The target is SprT, a bacterial transcription elongation protein.

Target sequence: MSEITYKSKLYTVIREAYKHDQRVEDYLKFRVYYEKKSVRSFGATYTPENKTIRMLLNGTNYEDLLLSVLIHEATHHVQYVMEGKTDHSPNFRNIQKKLLFTAMNLKYINPFKLKAYYKYLSSYSEASKVIQMIEEYVKGKEQDCFFTGYIIPYDKNEIAKLKEAGYKYCKHGVRGLSNIWYKFSNIKEKPLYTSDACVILQD

Starting nanobody, numbered sequentially along the chain: DVQLVESGGGVVQPGGSLRLSCVASGYSIRSFDMGWYRQAPGKEREKVAHIDGFGNTDYADSAKGRFTISRDESKNTVYLQMNSLRPEDTAAYYCRAEEMFDMKSYWGQGTLVTVSS

Co-folded model of the target and the binder:
Amino acid sequence: MSEITYKSKLYTVIREAYKHDQRVEDYLKFRVYYEKKSVRSFGATYTPENKTIRMLLNGTNYEDLLLSVLIHEATHHVQYVMEGKTDHSPNFRNIQKKLLFTAMNLKYINPFKLKAYYKYLSSYSEASKVIQMIEEYVKGKEQDCFFTGYIIPYDKNEIAKLKEAGYKYCKHGVRGLSNIWYKFSNIKEKPLYTSDACVILQD
Amino acid sequence: DVQLVESGGGVVQPGGSLRLSCVASGYSIRSFDMGWYRQAPGKEREKVAHIDGFGNTDYADSAKGRFTISRDESKNTVYLQMNSLRPEDTAAYYCRAEEMFDMKSYWGQGTLVTVSS
Repeated sequence: MSEITYKSKLYTVIREAYKHDQRVEDYLKFRVYYEKKSVRSFGATYTPENKTIRMLLNGTNYEDLLLSVLIHEATHHVQYVMEGKTDHSPNFRNIQKKLLFTAMNLKYINPFKLKAYYKYLSSYSEASKVIQMIEEYVKGKEQDCFFTGYIIPYDKNEIAKLKEAGYKYCKHGVRGLSNIWYKFSNIKEKPLYTSDACVILQD
Repeated sequence: DVQLVESGGGVVQPGGSLRLSCVASGYSIRSFDMGWYRQAPGKEREKVAHIDGFGNTDYADSAKGRFTISRDESKNTVYLQMNSLRPEDTAAYYCRAEEMFDMKSYWGQGTLVTVSS
């Protein structure tokens, strides 16, 4: 992913996250400066005095992680515009979460891929907070979606109908249920035609 | 906070070998770009070797072919294997950790290496 693409994605995330905020144009007033070093590392820092994010770009395989690092630094800028501070306070974390959720909604960050990167980084304080945000994001999506589930006796034809309609099988654990064919959707689905032996669970 | 403790320094003859260790506490070494630096008396501190959180390495020209940086994540430790030592390698050796977020740096106290005939 090019340097231009990271900058463009970062600005798009901020604009979308704060599109109804009268200060959104101030949240976008920062520069992104790319620096290449002889060492193979990446990272970023924000300098409030000149409203500049400096980033080191090495390797391309860490795109979701790098964007999340840039979101961390952009969070400092948004915080600086709001309250004149560049710390890791609860307000910093609220801003970071809003930007991170926006990036995930835009599909710029895969939450499962990012979580895997942060788990690899282990128990570092930043990693644990971002993992919590990702877990909250995923849980919120499940809670915001309509749930439809079928508990059915084995029937090859009925299972084929569920598979064709996009249902997945869970042996254990979806909403505390077991041996269930389930689907999350953004609309309440009309129940499929099934036999009298079917138990249908809907929100 | 991050704390770094170096060990393994000492006195060796030219052509000898030493292995330096840097034990990190408070955080995983995978979270940092880790490096070894050295400072001889009256000289500026200079980079010797570097390993990033994903295992990629880089070396100063003076160290290439003689020194190897490595890590053991289970012991949260970074090593510098120094072979074919020369008198000009005499210095205090420092471990450095740098975060990818905010690029904050942490330094160890150093360990002395003396190469003398």

All structures and effects on binding described here are computed, and none has been tested by experiment.

## Mutant 1: F101H

The nanobody's Phe101, in CDR3, packs against the target's Val69, His72, Tyr118, Tyr124 and Glu126. With F101H, the design is predicted to bind much more weakly. The mutant has no reliable modeled position, so its contacts are unknown. Histidine is smaller and more polar, which may suit the pocket poorly with these particular neighboring residues.

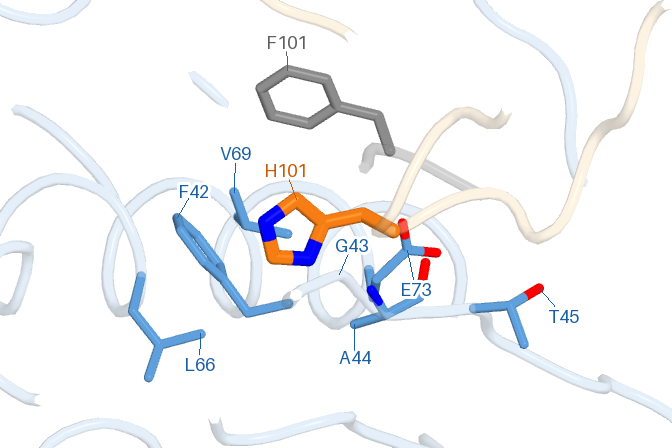
F101H laid onto the earlier pose near Val69 and Glu73, with the old side chain gray, the new one orange and target residues blue. Dashes in these pictures mark polar contacts in a single prediction; only those that persist from model to model count as bonds in the text.

## Mutant 2: M103H

Met103, also in CDR3, lies across the target's strand residues Gly43, Ala44, Thr45 and Leu56. M103H is predicted to bind more weakly, and its placement is uncertain. A rigid, polar ring probably fits this surface less well than a nonpolar chain.

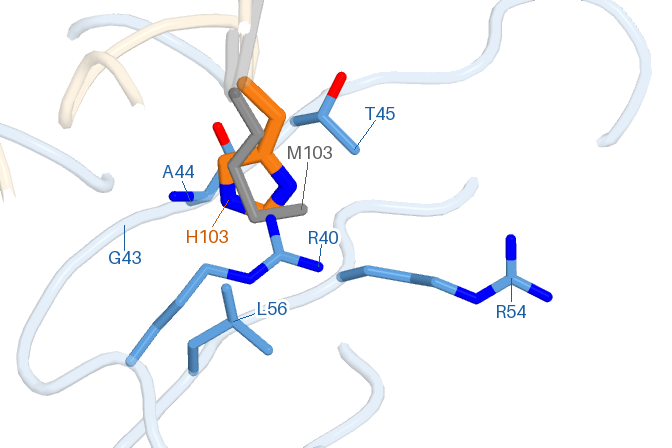
M103H beside the target's Gly43, Ala44, Thr45 and Leu56.

## Mutant 3: D52E/N56L/M103V

In CDR2, Asp52 touches the target's Ser41 and Asn56 touches its Arg40, while CDR3's Met103 covers the strands. Predicted binding is much weaker, with no dependable arrangement of the complex. Valine may be too short to replace methionine, though either CDR2 substitution could be responsible.

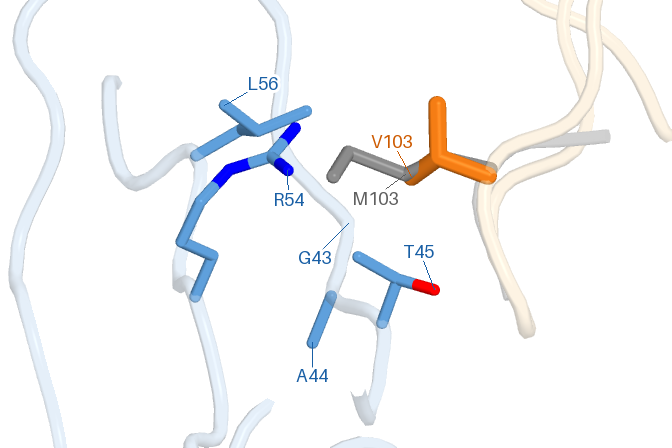
M103V with the target's Gly43, Ala44, Thr45 and Leu56.

## Mutant 4: F54I/M100G

CDR2's Phe54 packs against the target's Phe42, Tyr62, Leu65 and Tyr120. CDR3's Met100 meets the target's Phe42, Leu65, Val69 and Leu121, and forms a backbone hydrogen bond with its Ala44.

This pair is predicted to bind much more weakly. Its contacts are unresolved, but losing a ring and a whole side chain likely leaves the hydrophobic patch underfilled.

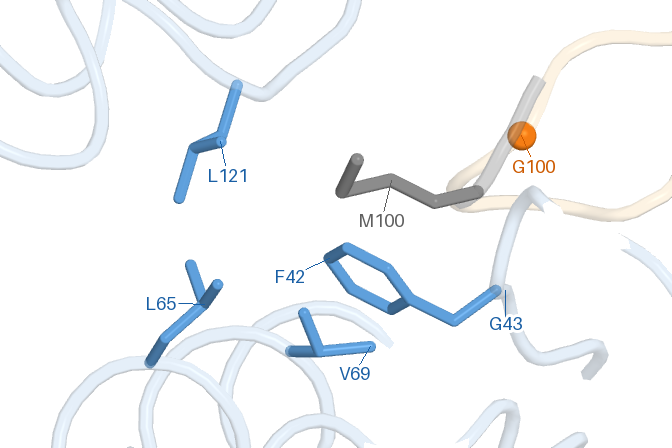
M100G near the target's Phe42, Leu65, Val69 and Leu121.

## Mutant 5: Y27L

Tyr27, in CDR1, only grazes the target's Tyr124 and Ser125. Y27L is predicted to bind about as tightly as the starting sequence, which remains the working design.

Leu27 makes no lasting contact. The nanobody's Phe32 and His50 pick up the target's Tyr124 and Arg40, respectively, while its Arg71 loses a hydrogen bond to target Tyr120. The ring at 27 seems dispensable.

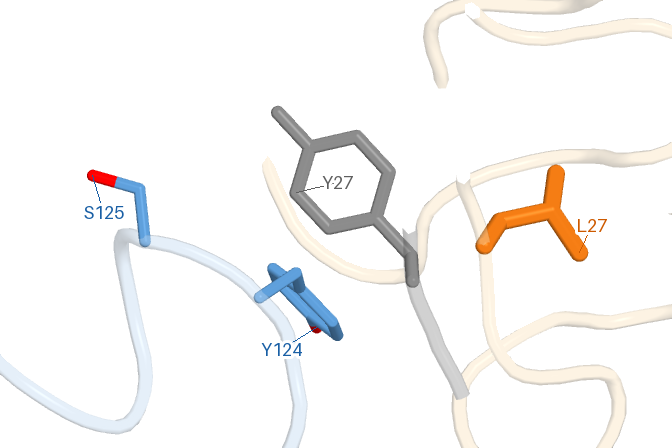
Y27L beside the target's Tyr124 and Ser125.

## Mutant 6: D58G/D102S

CDR2's Asp58 brushes the target's Ser38 and Val39. CDR3's Asp102 hydrogen-bonds to the target's His72, His76 and His88, despite the like charge of nearby Glu73, and makes backbone-mediated bonds with Ala44, Thr45 and Glu73.

Much weaker binding is predicted, and the mutant cannot be placed reliably. Short, neutral serine probably cannot satisfy three histidines as a carboxylate does, although D58G may contribute.

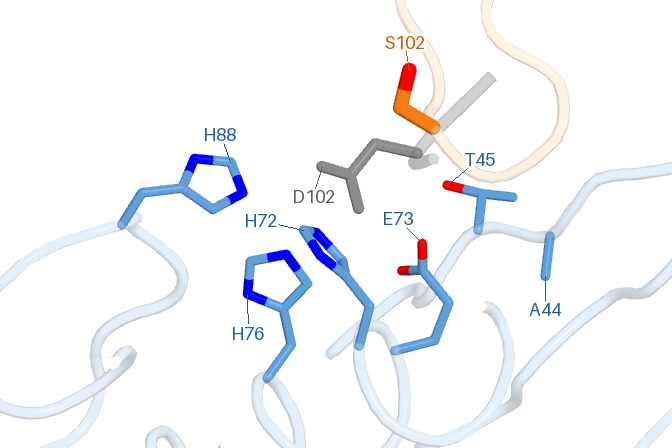
D102S laid onto the earlier pose among the target's His72, Glu73, His76 and His88.

## Mutant 7: Y27M/M103S

Tyr27 sits at the edge of the interface, and Met103 lies on the target's strands. The double mutant is predicted to bind more weakly, with an uncertain orientation. Since position 27 tolerated leucine, the likelier cause is serine giving up nonpolar packing at 103.

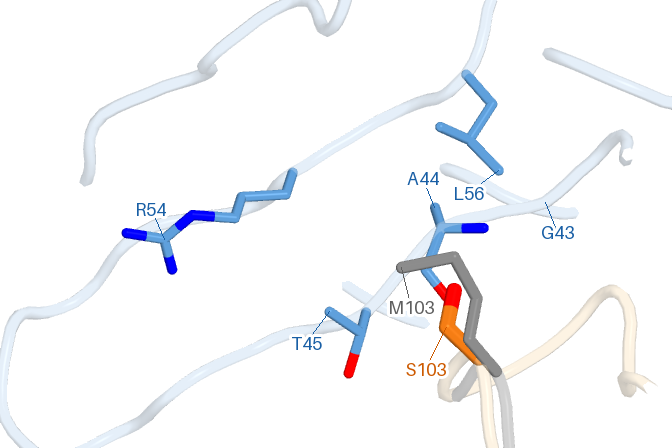
M103S near the target's Gly43, Ala44, Thr45 and Leu56.

## Mutant 8: Y27S/E98R

Tyr27 makes only glancing contact, and CDR3's Glu98 has no consistent partner on the target. Y27S/E98R is predicted to bind more tightly and becomes the working design.

Ser27 forms no stable contact, but Arg98 hydrogen-bonds to the target's Ser41. The nanobody's Phe54 also reaches target Leu121, while its Glu99 loses a hydrogen bond to target Tyr124. Arginine's long reach plausibly helps, though neither substitution is tested alone.

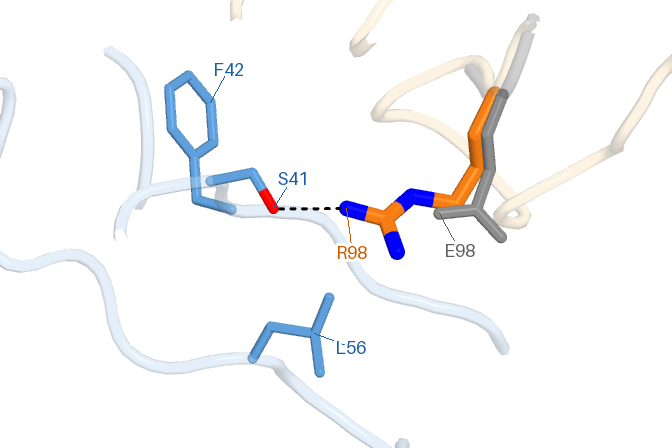
E98R with the target's Ser41, Phe42 and Leu56.

## Mutant 9: F101H/M103L

In the working design, Phe101 contacts the target's Val69, His72, Tyr118 and Glu126. Met103 keeps its strand packing and adds a backbone hydrogen bond to target Ala44.

Together, these substitutions are predicted to bind much more weakly, and no clear complex emerges. The result echoes F101H alone, so it says little about leucine.

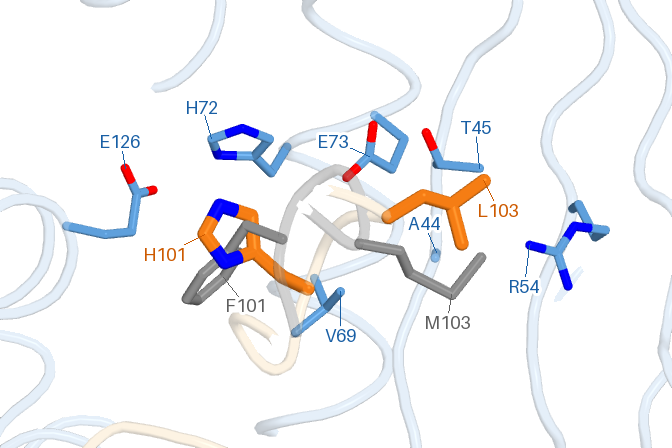
F101H/M103L laid onto the earlier pose near the target's Ala44, Thr45, Val69 and His72.

## Mutant 10: S31N/R98K/D102T

CDR1's Ser31 skims the target's Leu121, Ser123 and Tyr124. Arg98 bonds to target Ser41, and Asp102 to the target's three histidines. The prediction is much weaker binding, with the geometry unresolved. Losing the carboxylate at 102 is again a suspect, and lysine may not reproduce arginine's bond.

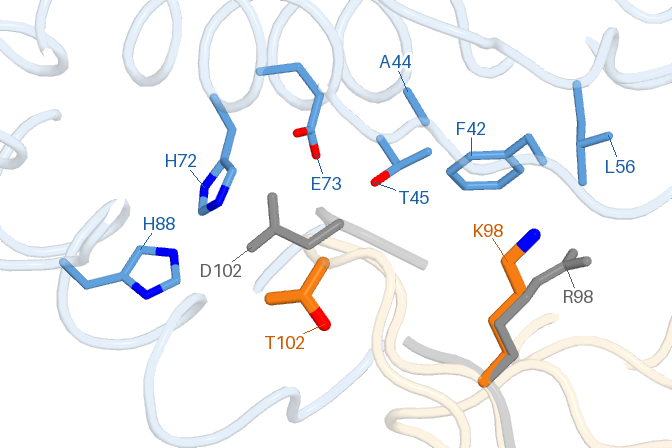
D102T and R98K laid onto the earlier pose near the target's Phe42, His72, Glu73 and His88.

## Mutant 11: M103H

Met103 still rests on the target's Gly43, Ala44, Thr45 and Leu56. In this background, M103H is predicted to bind much more weakly. Its contacts cannot be read with confidence, but a second loss suggests that this surface favors an aliphatic side chain.

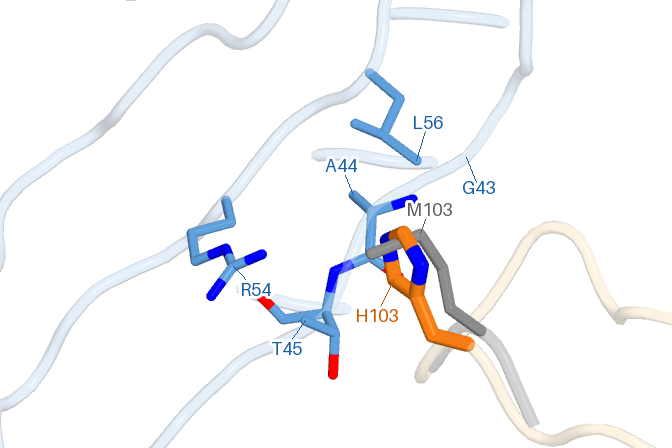
M103H against the target's Gly43, Ala44, Thr45 and Leu56.

## Mutant 12: G53R/F101N/M103S

CDR2's Gly53 lightly touches the target's Tyr120 and Leu121, while Phe101 fills its pocket and Met103 covers the strands. This mutant is predicted to bind much more weakly and has no settled placement. Arginine may crowd position 53, and both CDR3 substitutions trade packing surface for smaller polar groups.

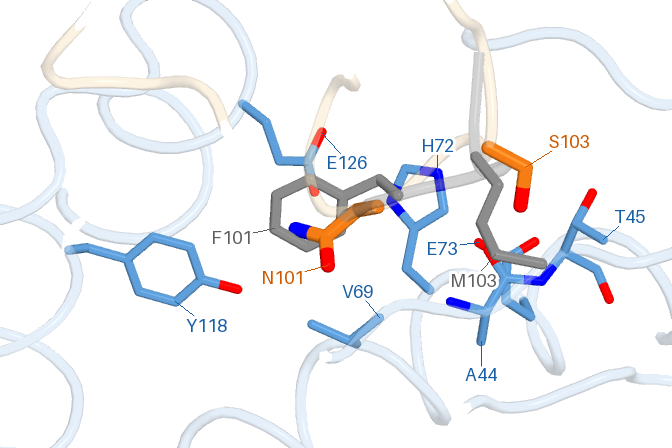
F101N and M103S laid onto the earlier pose near the target's Thr45, Val69, His72 and Tyr118.

## Mutant 13: R30Y/H50Y/D58F

CDR1's Arg30 packs against the target's Tyr120 and hydrogen-bonds to its backbone. In CDR2, His50 grazes target Val39 and Ser41, and Asp58 now rests on target Val39 and Arg40.

Predicted binding falls sharply, leaving no trustworthy view of the contacts. The larger rings at 50 and 58 may crowd the target's loop, or Arg30's bond may be missed.

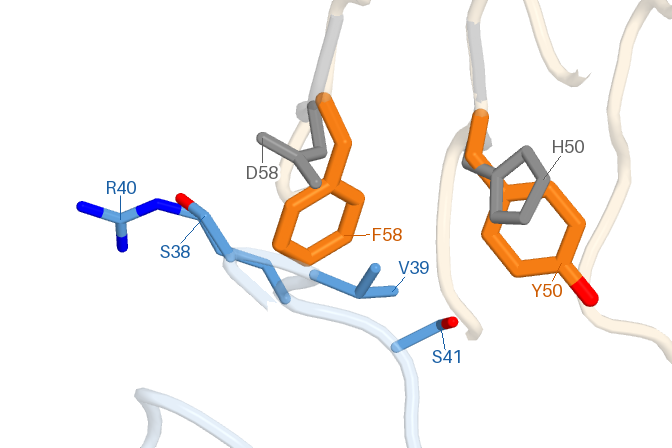
H50Y and D58F laid onto the earlier pose beside the target's Ser38, Val39, Arg40 and Ser41.

## Mutant 14: S31D/M100V/D102P

Ser31 has only faint contacts, Met100 packs on the target's Phe42 and Leu121, and Asp102 holds its hydrogen-bond network. The combination is predicted to bind much more weakly, with its position in doubt. Proline lacks both a carboxylate and a backbone NH, making it the likeliest cause, though the other two substitutions could matter.

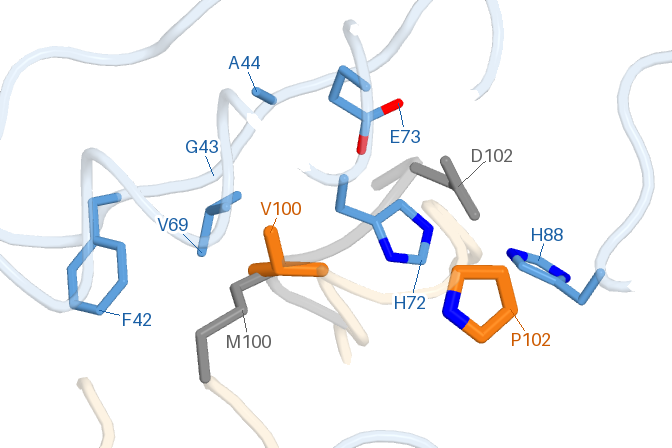
M100V and D102P laid onto the earlier pose near the target's Phe42, Ala44, His72 and His88.

## Mutant 15: S28P/M100I/M103L

CDR1's Ser28 has no regular contact with the target. Met100 touches target Phe42 and Leu121, Met103 lies on the strands, and both make backbone bonds to target Ala44. Tighter binding is predicted, and this mutant becomes the working design.

Pro28 packs on the target's Ser122, which also gains a hydrogen bond from Arg30. Ile100 contacts target Phe42 and Val69 and keeps its backbone bond, while Leu103 retains the strand packing without that bond. Less flexible nonpolar residues may help hold the loops in shape, but their individual contributions are unknown.

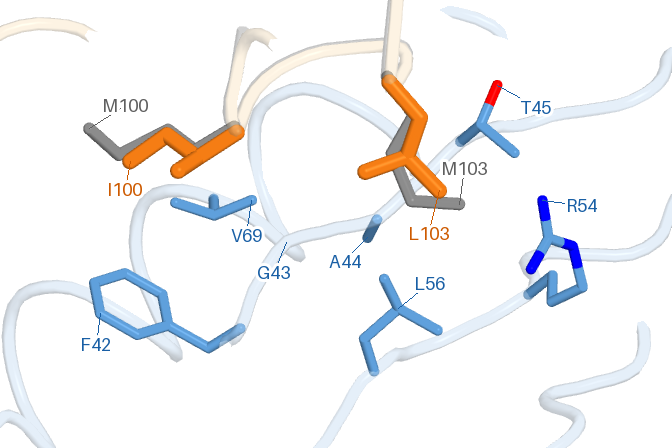
M100I and M103L with the target's Phe42, Ala44, Thr45, Leu56 and Val69.

## Mutant 16: R30E/S31N/F54L

Arg30 hydrogen-bonds to the target's Ser122 and Tyr120 backbone, and Ser31 to its Leu121 backbone. Phe54 nestles among the target's Phe42, Tyr62, Leu65, Tyr117, Tyr120 and Leu121.

The triple mutant is predicted to bind much more weakly and yields no convincing complex. Glutamate cannot donate arginine's hydrogen bonds, and leucine probably fills the aromatic pocket less fully.

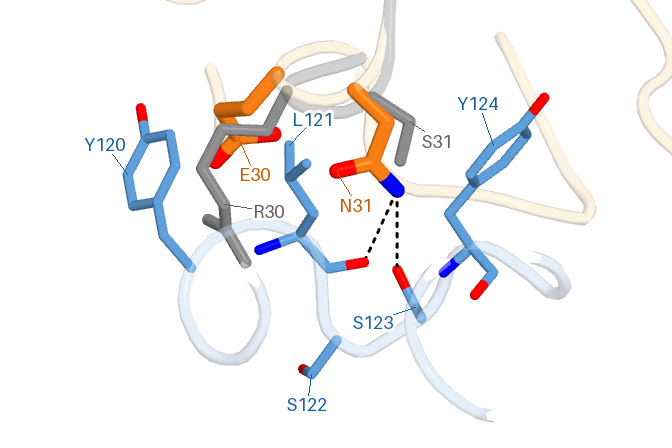
R30E and S31N beside the target's Tyr120, Leu121, Ser122 and Tyr124.

## Mutant 17: F101H

Phe101, now following Ile100, packs against the target's Val69, His72, Tyr118 and Glu126. Here F101H is predicted to bind more tightly, and it is carried forward.

His101 keeps all four contacts and adds a hydrogen bond to target Tyr118, while Pro28 loses its contact with target Ser122. This sequence differs from mutant 9 only by S28P and M100I. Neighboring Ile100 may position the ring for its new bond, though the contacts alone do not explain the reversal.

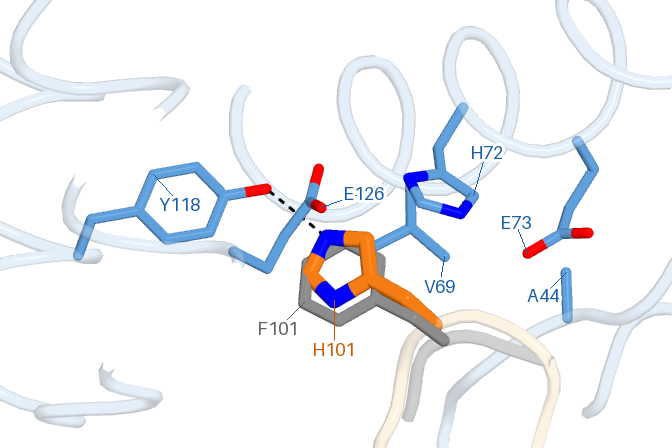
F101H with the target's Val69, His72, Tyr118 and Glu126.

## What the predictions favor

The best design is mutant 17, carrying Y27S/S28P/E98R/M100I/F101H/M103L. It is predicted to bind much more tightly than the starting nanobody, with moderate confidence in the modeled interface.

Final sequence: DVQLVESGGGVVQPGGSLRLSCVASGSPIRSFDMGWYRQAPGKEREKVAHIDGFGNTDYADSAKGRFTISRDESKNTVYLQMNSLRPEDTAAYYCRAREIHDLKSYWGQGTLVTVSS

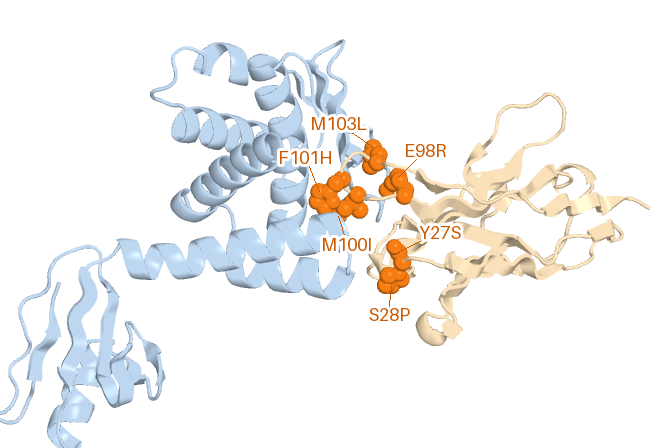
The final complex, with the target pale blue, the nanobody pale orange and the substituted side chains as orange spheres.

The predictions favor a CDR3 that pairs its backbone with the target's Ala44 and presents Asp102 to the target's His72, His76 and His88. Around it, they favor a sizable nonpolar residue such as isoleucine at 100, a ring at 101, and leucine or methionine at 103. Histidine at 101 helps only in the background containing Pro28 and Ile100.

Elsewhere, the favored design keeps Phe54 in the target's aromatic pocket, Arg30 and Ser31 bonded to the backbone around target Tyr120 and Leu121, and Asp33 and Arg98 bonded to target Ser41. Position 27 appears tolerant.

The predictions argue most directly against histidine at 103. Shortening that side chain to serine or valine, stripping position 100, and replacing Asp102, Phe54 or Arg30 also look worth avoiding, although each was tested only alongside other substitutions.